# Shaping a nanobody against an integron-associated effector binding protein

The target is an integron-associated effector binding protein from the Terrabacteria group, or possibly one domain of it.

Target sequence: MEFKINPYIGAGRVLLGMTPNEVQEALGAYPKKKFRKFKDDDFETDSYEWCYVYYKEPGICEAIEFHAPSSVTFNEQNLLGRPYAEVRDILKQYDDTLQFEESGLTSIRFGFGLYAPFAGDEPSEPVEGVIVFEKGYYD

Starting nanobody, numbered sequentially along the chain: EVQLVESGGGLVQPGGSLRLSCVGSGRTLDTYFLGWYRQAPGQEPEFLARIDTNGKIRYADSVKGRFTISRDLAKSTVYLQMDYLKPEDTAVYYCNAFSQFDLSDAWGQGTQVTVSS

This is the structural model for those sequences.
């Protein structure tokens, strides 16, 4: 399934602000698993074939974290499974305010981040995850 | 299987500060949701702070503004900076690593924090 990032709106048919039922309808699937990371979490996380979906009060999607097997694009560029350094250098052309970390990068300008566990040591290793998030997610 | 060891607890005066460390071994911490809890005698464990795999941080209201969670993935360490400590912060402090892939927790053995004049 292909997910085109629309900054701060969503990716493909899954939108930030959707309820769990709306996400199920948009994906045409039920979650494979539902779990609560901590006993005190107000909302369960939904695990799909392509992504994790995170919810906040009052039960709306705050972020979507994509993993294989999924196709996630930004400006016609595939992000998952490509060498991190290659994707990083492309993204620098669109966003000169990228925030870099040991395990990837975050574009606050475009509302998404890359997970690359070897980014600090072996930047030729692939991007393993892409998170699309709402405005204010990191505030 | 990740293994966690806390350190940095001790006796401190009210208004003082401590920095707790939790070192992970066996696996890297970048795939874990990392958190801190505390338990005073006769009480249920209390959630304090969590940092998600994507870097999102949440705090319990009781410690917000006084405690700061952070991580250094290169050192396989998660920290809890505790400022403006009060006698009611006296407890055993535990770090936690949760894996969303196998829905399992790892816990440290705990470190005692005592806030007393």
């Amino acid at each position: 399934m292909e997910f085109k990032i629309n900054p701060y709106i969503g990716a493909g048919r899954v939108l930030l602000g959707m309820t769990p039922n709306e996400v199920q309808e948009a994906l045409g699937a039920y979650p494979k698993k539902k779990f609560r990371k901590f006993k005190d979490d107000d909302f369960e996380t939904d695990s799909y074939e392509w992504c994790y979906v995170y919810y906040k009060e009052p039960g709306i999607c705050e972020a979507i974290e994509f993993h294989a097997p999924s196709s996630v694009t930004f400006n016609e560029q595939n992000l998952l499974g490509r060498p991190y350094a290659e994707v990083r250098d492309i993204l620098k052309q669109y966003d000169d305010t990228l925030q870099f970390e040991e395990s990837g990068l975050t574009s606050i300008r475009f509302g998404f981040g890359l997970y690359a566990p070897f980014a600090g040591d072996e930047p030729s290793e692939p991007v393993e995850g892409v998170i699309v998030f709402e405005k204010g997610y990191y505030d | 299987e990740v293994q966690l060891v806390e350190s940095g607890g001790g006796l401190v005066q009210p208004g003082g500060s401590l920095r707790l460390s939790c070192v992970g071994s066996g696996r890297t911490l970048d795939t874990y949701f990392l958190g801190w809890y505390r338990q005073a005698p006769g009480q249920e464990p209390e959630f304090l702070a969590r940092i998600d795999t994507n870097g999102k941080i949440r705090y319990a209201d009781s410690v917000k503004g006084r405690f700061t969670i952070s991580r250094d993935l290169a050192k396989s360490t998660v920290y809890l900076q505790m400022d403006y400590l009060k006698p009611e912060d006296t407890a055993v402090y535990y770090c936690n690593a949760f894996s969303q892939f196998d829905l399992s927790d790892a816990w440290g053995q705990g470190t005692q924090v005592t806030v007393s004049s």

All structures and changes in binding described here are computed predictions rather than measurements.

## CDR1 and its neighbours

The first variant puts tryptophan in place of the binder's Phe33 and lysine in place of Phe98. Phe33 rests against target Lys37, Phe38 and Tyr54, and Phe98 against target Phe35 and Lys37. The takeaway is that predicted binding deteriorates. No reliable pose emerges to show which change is responsible, and the starting design remains the parent, the best design so far.

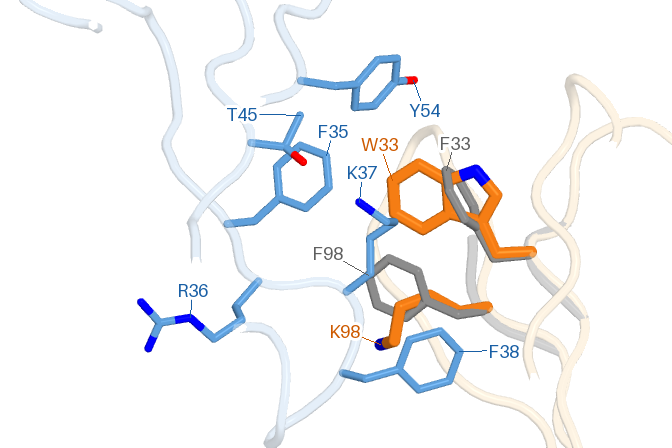
Trp33 and Lys98 overlaid on the parent's pose near target Phe35, Lys37 and Phe38, with old side chains gray, new ones orange and target residues blue. The close-ups each come from a single predicted structure, whose polar contacts are dashed; the text goes by what most predictions agree on, which may be fewer bonds.

Next comes arginine in place of Asp30, which touches and hydrogen-bonds to target Tyr115. The outcome is a large predicted gain in binding, and this variant becomes the parent. Arg30 makes a backbone hydrogen bond to Tyr115, bonds to the backbone of target Pro117, lies along Pro117 and Phe118, and forms a salt bridge with Asp121. Its length probably lets it cover this nonpolar loop while delivering a positive charge to the acid beyond.

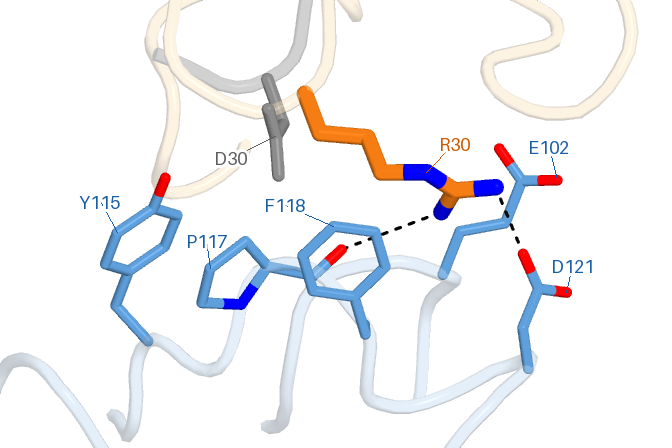
Arginine in place of Asp30, with target Tyr115, Pro117, Phe118 and Asp121.

Tyrosine in place of that Arg30 is then combined with valine in place of Leu34 and aspartate in place of Asn54. Leu34 grazes target Phe38, while Asn54 contacts target Ile131 and Tyr138. Predicted affinity stands far below that of the parent. The pose is uncertain; losing the arginine's contacts is a plausible cause, though the other changes may contribute.

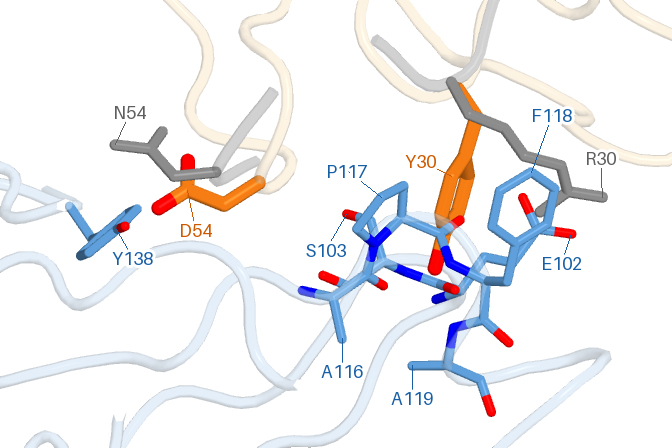
Tyr30 and Asp54 overlaid on the parent's pose, with target Pro117, Phe118 and Tyr138.

## CDR2, CDR3 and the target's strands

Arginine in place of Thr53 alters a residue that leans on target Tyr115 and makes a backbone hydrogen bond to Ser103. There is reason to expect stronger binding, and the change is kept. Arg53 preserves both contacts and adds a salt bridge to target Glu65, the likely source of the gain in this setting.

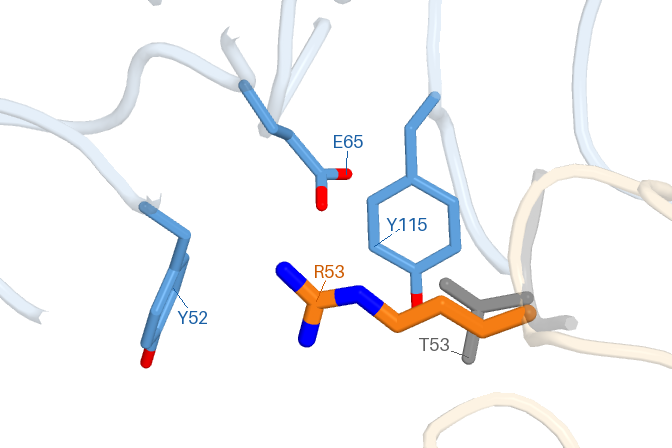
Arginine in place of Thr53, with target Tyr52, Glu65 and Tyr115.

The next variant has tyrosine in place of Arg53, phenylalanine in place of Arg58 and tryptophan in place of Phe98. The arginines pair with target Glu65 and Asp41 respectively, and Phe98 meets target Phe35 and Lys37. Against the parent, modelled affinity is much lower. No dependable structure results, but exchanging salt bridges for bulky rings may be costly.

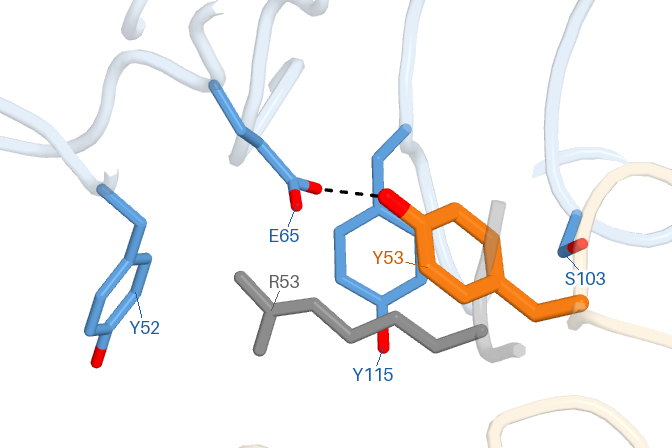
Tyrosine in place of Arg53, with target Glu65, Ser103 and Tyr115.

Tryptophan in place of Gln100 is tested alone. This CDR3 glutamine sits against target Phe35 and Tyr52 and hydrogen-bonds to target Tyr54. The predicted strength of binding shrinks sharply. Trp100 retains the packing but loses the hydrogen bond, suggesting that this site needs a slender polar side chain despite its aromatic lining.

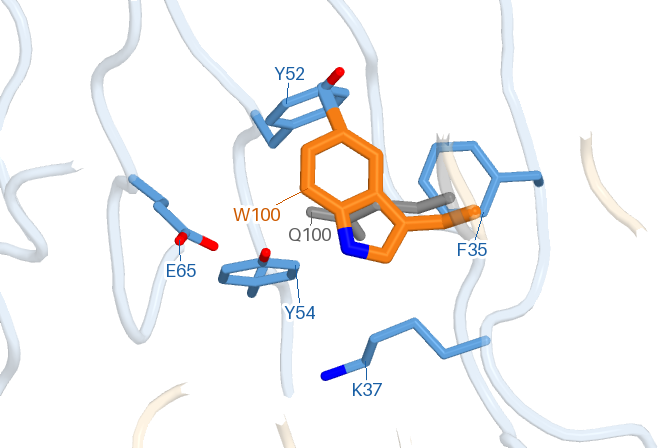
Tryptophan in place of Gln100, with target Phe35, Tyr52 and Tyr54.

Asparagine in place of Arg30 is paired with alanine in place of Lys56. Arg30 spans target Tyr115 to Asp121, while Lys56 lies against target Tyr137 and Tyr138 and bonds to the former's backbone. In short, predicted binding deteriorates badly. The binder cannot be placed reliably, though both replacements are probably too short to maintain the old contacts.

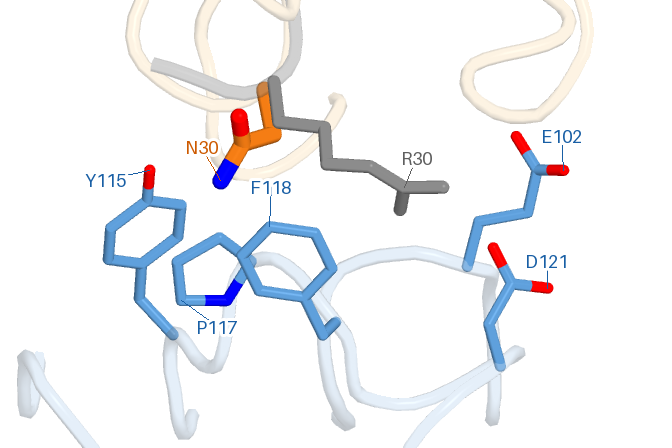
Asparagine in place of Arg30, overlaid on the parent's pose near target Pro117, Phe118 and Asp121.

Another variant carries methionine in place of Arg50, valine in place of Asp52 and tryptophan in place of Phe98. On the target, Arg50 engages Phe38 and Asp41, Asp52 brushes Tyr137, and Phe98 touches Phe35 and Lys37. The computed outcome is a large loss of binding, with no trustworthy pose. Both variants bearing Trp98 fare poorly, but neither isolates it.

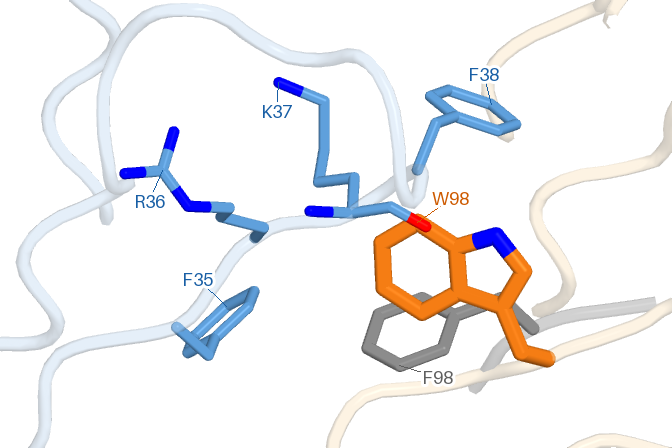
Tryptophan in place of Phe98, overlaid on the parent's pose near target Phe35 and Lys37.

Tyrosines in place of Asn54 and Phe98 then accompany arginine in place of Leu103. Asn54 makes a backbone hydrogen bond to target Tyr138; the others share target Phe35, with Phe98 also reaching Lys37. Expected affinity stands about level with that of the parent, which is retained. The binder's new Tyr54 bonds to target Glu65 and the Val130 backbone and packs broadly around Tyr115 and Ile131, while its Tyr98 meets target Lys37 and Phe38. Any benefit may be offset as Arg103 approaches the positive target Lys33 and Arg50 loses its bridge to target Asp41.

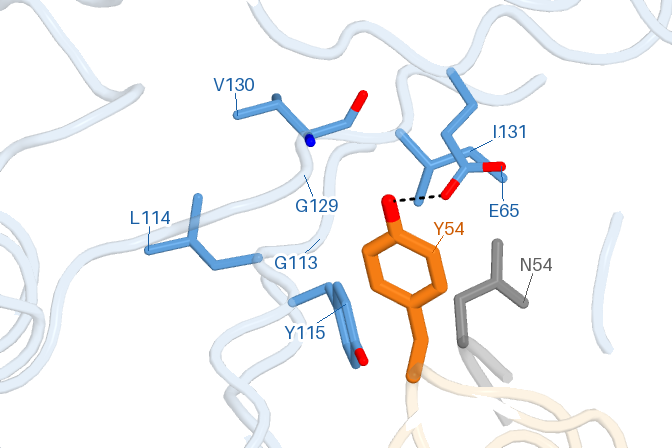
Tyrosine in place of Asn54, with target Glu65, Tyr115, Val130 and Ile131.

Isoleucine in place of Arg53, the partner of target Glu65, comes with glutamate in place of Gly55, which skims target Glu101 and Tyr138. Binding can be expected to strengthen, and both changes pass into the parent. Ile53 keeps the Ser103 and Tyr115 contacts, while the binder's Gln100 now bonds to target Glu65 and Tyr52, perhaps compensating for the lost salt bridge. Glu55 rests against target Glu101, a meeting of acids that does not readily explain the gain.

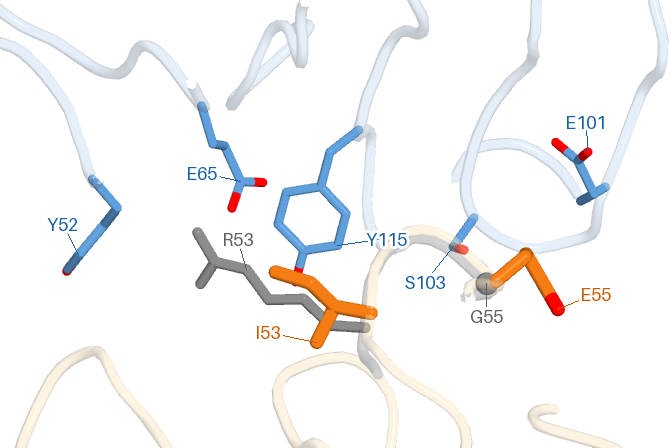
Isoleucine in place of Arg53 and glutamate in place of Gly55, with target Glu65, Glu101 and Tyr115.

## The target's flanking loops

Arginine in place of Lys56 changes a residue that lies on target Tyr137 and bonds to its backbone. Relative to the parent, predicted affinity is far lower. Arg56 adds a salt bridge to target Glu62 and contact with Tyr138, but the pose shifts, and the binder's Arg71 and Gln100 lose hydrogen bonds to target Ser103 and Tyr52. The larger head group apparently gains local contacts at the expense of the overall fit.

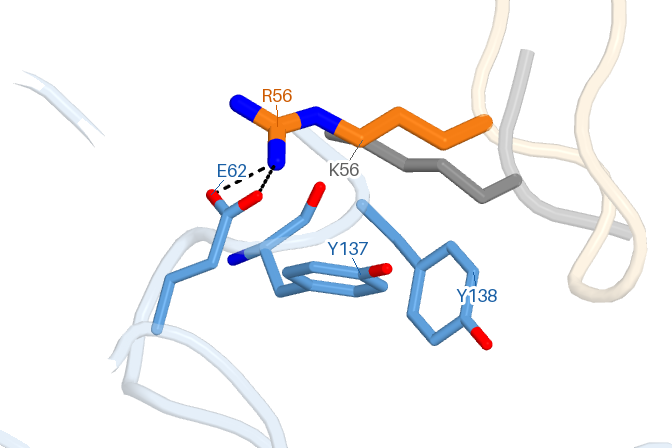
Arginine in place of Lys56, with target Glu62, Tyr137 and Tyr138.

Lysines in place of Arg30 and Leu103 are tried with valine in place of Phe101. On the target, Arg30 holds the Pro117 loop and Asp121, Leu103 touches Lys33 and Phe35, and Phe101 grazes Tyr52 and Tyr115. The modelled strength of binding shrinks. The nanobody adopts a different pose, with Lys30 at target Phe35 and Tyr52, Val101 at target Lys37 and Tyr54, and Lys103 paired with target Glu101. This rearrangement obscures the individual effects.

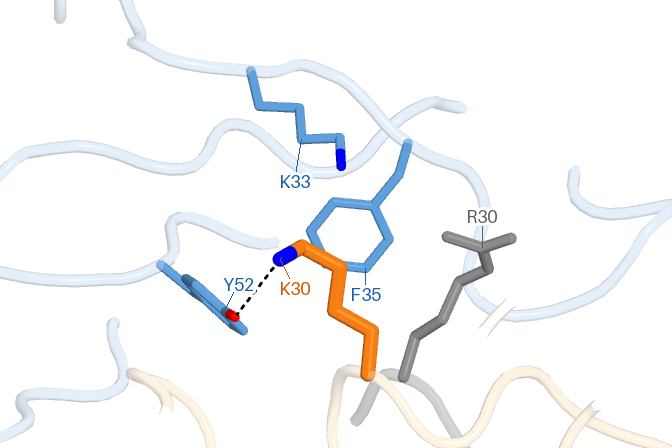
Lysine in place of Arg30 near target Lys33, Phe35 and Tyr52, with the parent overlaid on the new pose.

The next changes are lysine in place of Gly35, asparagine in place of Asp52 and serine in place of Asn96. Gly35 and Asn96 just reach target Phe38, and Asp52 brushes target Lys37. The upshot is that predicted binding deteriorates greatly. No clear pose is available, although lysine may simply lack room where glycine sits.

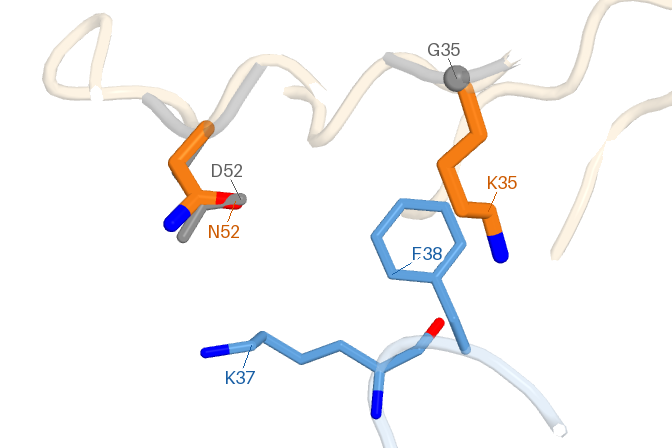
Asn52 and Lys35 overlaid on the parent's pose, with target Lys37 and Phe38.

Arginine in place of Leu34 joins leucine in place of Arg50 and threonine in place of Glu55. Leu34 skims target Phe38; Arg50 contacts target Phe38 and Asp41 but lies near the like-charged Lys37; Glu55 abuts target Glu101. The predicted outcome is a gain in binding, and all three are carried forward. Thr55 hydrogen-bonds to Glu101, Leu50 makes only glancing contact, and Arg34 has no consistent partner. The binder's framework residues Tyr37 and Pro45 also reach target Lys39. Relief of charge repulsion at positions 50 and 55 is a plausible explanation.

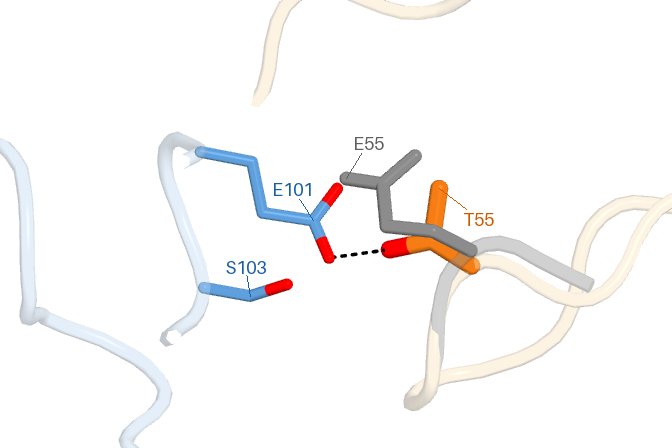
Threonine in place of Glu55, with target Glu101 and Ser103.

## Around the target's Tyr115

Lysine in place of Arg30 returns, now with aspartate in place of Thr31 and glutamine in place of Phe33. Arg30 and Thr31 both touch the target's Pro117 loop, and Phe33 meets target Lys37. Computed affinity stands roughly level with that of the parent, which stays. Lys30 preserves the bridge to target Asp121, Asp31 bonds to target Tyr115 near the like-charged Glu128, and Gln33 bonds to the Lys37 backbone. New salt bridges elsewhere may balance the loss of framework contacts with target Lys39.

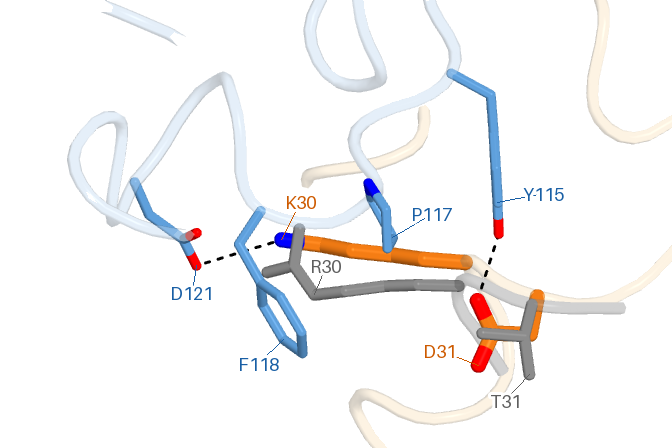
Lysine in place of Arg30 and aspartate in place of Thr31, with target Tyr115, Pro117 and Asp121.

Proline in place of Thr31, which leans on target Pro117, is tested alone. The predicted strength of binding persists, and the change is not adopted. Pro31 only brushes target Tyr115, implying that the threonine's packing contributes little.

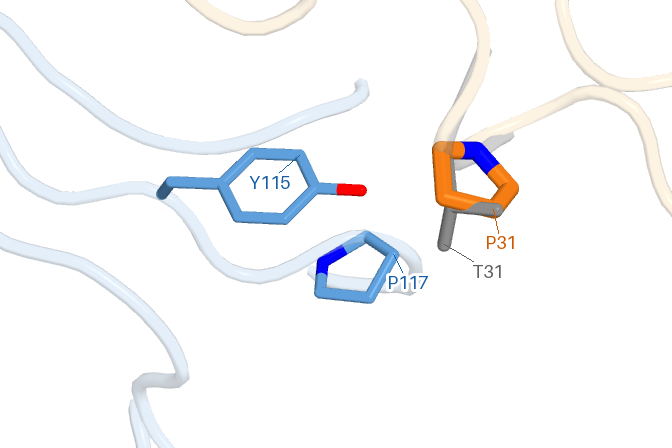
Proline in place of Thr31, with target Tyr115 and Pro117.

Serine in place of Ile53 is coupled with histidine in place of Asn54. Ile53 rests on target Tyr115, while Asn54 touches target Ile131 and bonds to Glu65 and Tyr138. There is reason to expect weaker binding. Both replacements keep these contacts and add others, so the cause is unclear, although the binder's Pro45 leaves target Lys39 and its Thr55 loses the bond to target Glu101.

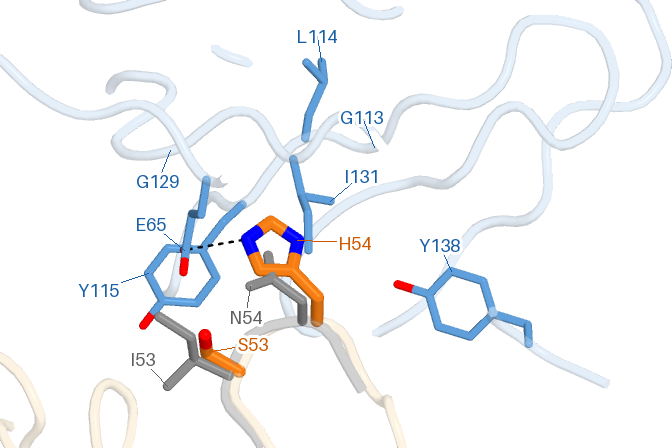
Histidine in place of Asn54 and serine in place of Ile53, with target Glu65, Tyr115 and Ile131.

## The interface as a whole

The best design differs from the start by Arg30, Arg34, Leu50, Ile53 and Thr55, and is predicted to bind far more strongly.

Final sequence: EVQLVESGGGLVQPGGSLRLSCVGSGRTLRTYFRGWYRQAPGQEPEFLALIDINTKIRYADSVKGRFTISRDLAKSTVYLQMDYLKPEDTAVYYCNAFSQFDLSDAWGQGTQVTVSS

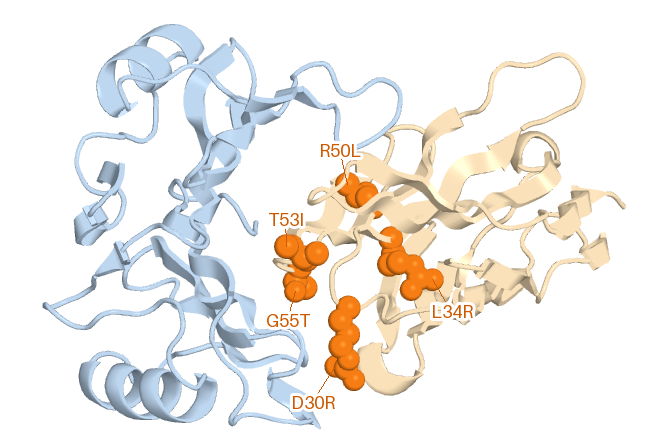
The final complex, with the target pale blue, the binder pale orange and side chains that differ from the start as orange spheres.

The predictions most clearly favor a long, positive side chain at binder position 30, reaching across target Pro117 to Asp121. Arginine has the best support, with lysine tolerated in one combination. They also favor glutamine over tryptophan at 100, where it hydrogen-bonds among the target's aromatic rings, and lysine over arginine at 56, against target Tyr137.

Less certainly, because the changes come in groups, they favor isoleucine at 53 against target Tyr115, a small neutral hydrogen-bonding residue at 55 beside target Glu101, and an uncharged residue at 50 near target Lys37. Position 31 appears permissive. The predictions argue against tryptophan at 98, a long side chain at 35, and added contacts that disturb the pose on which the rest of the interface depends.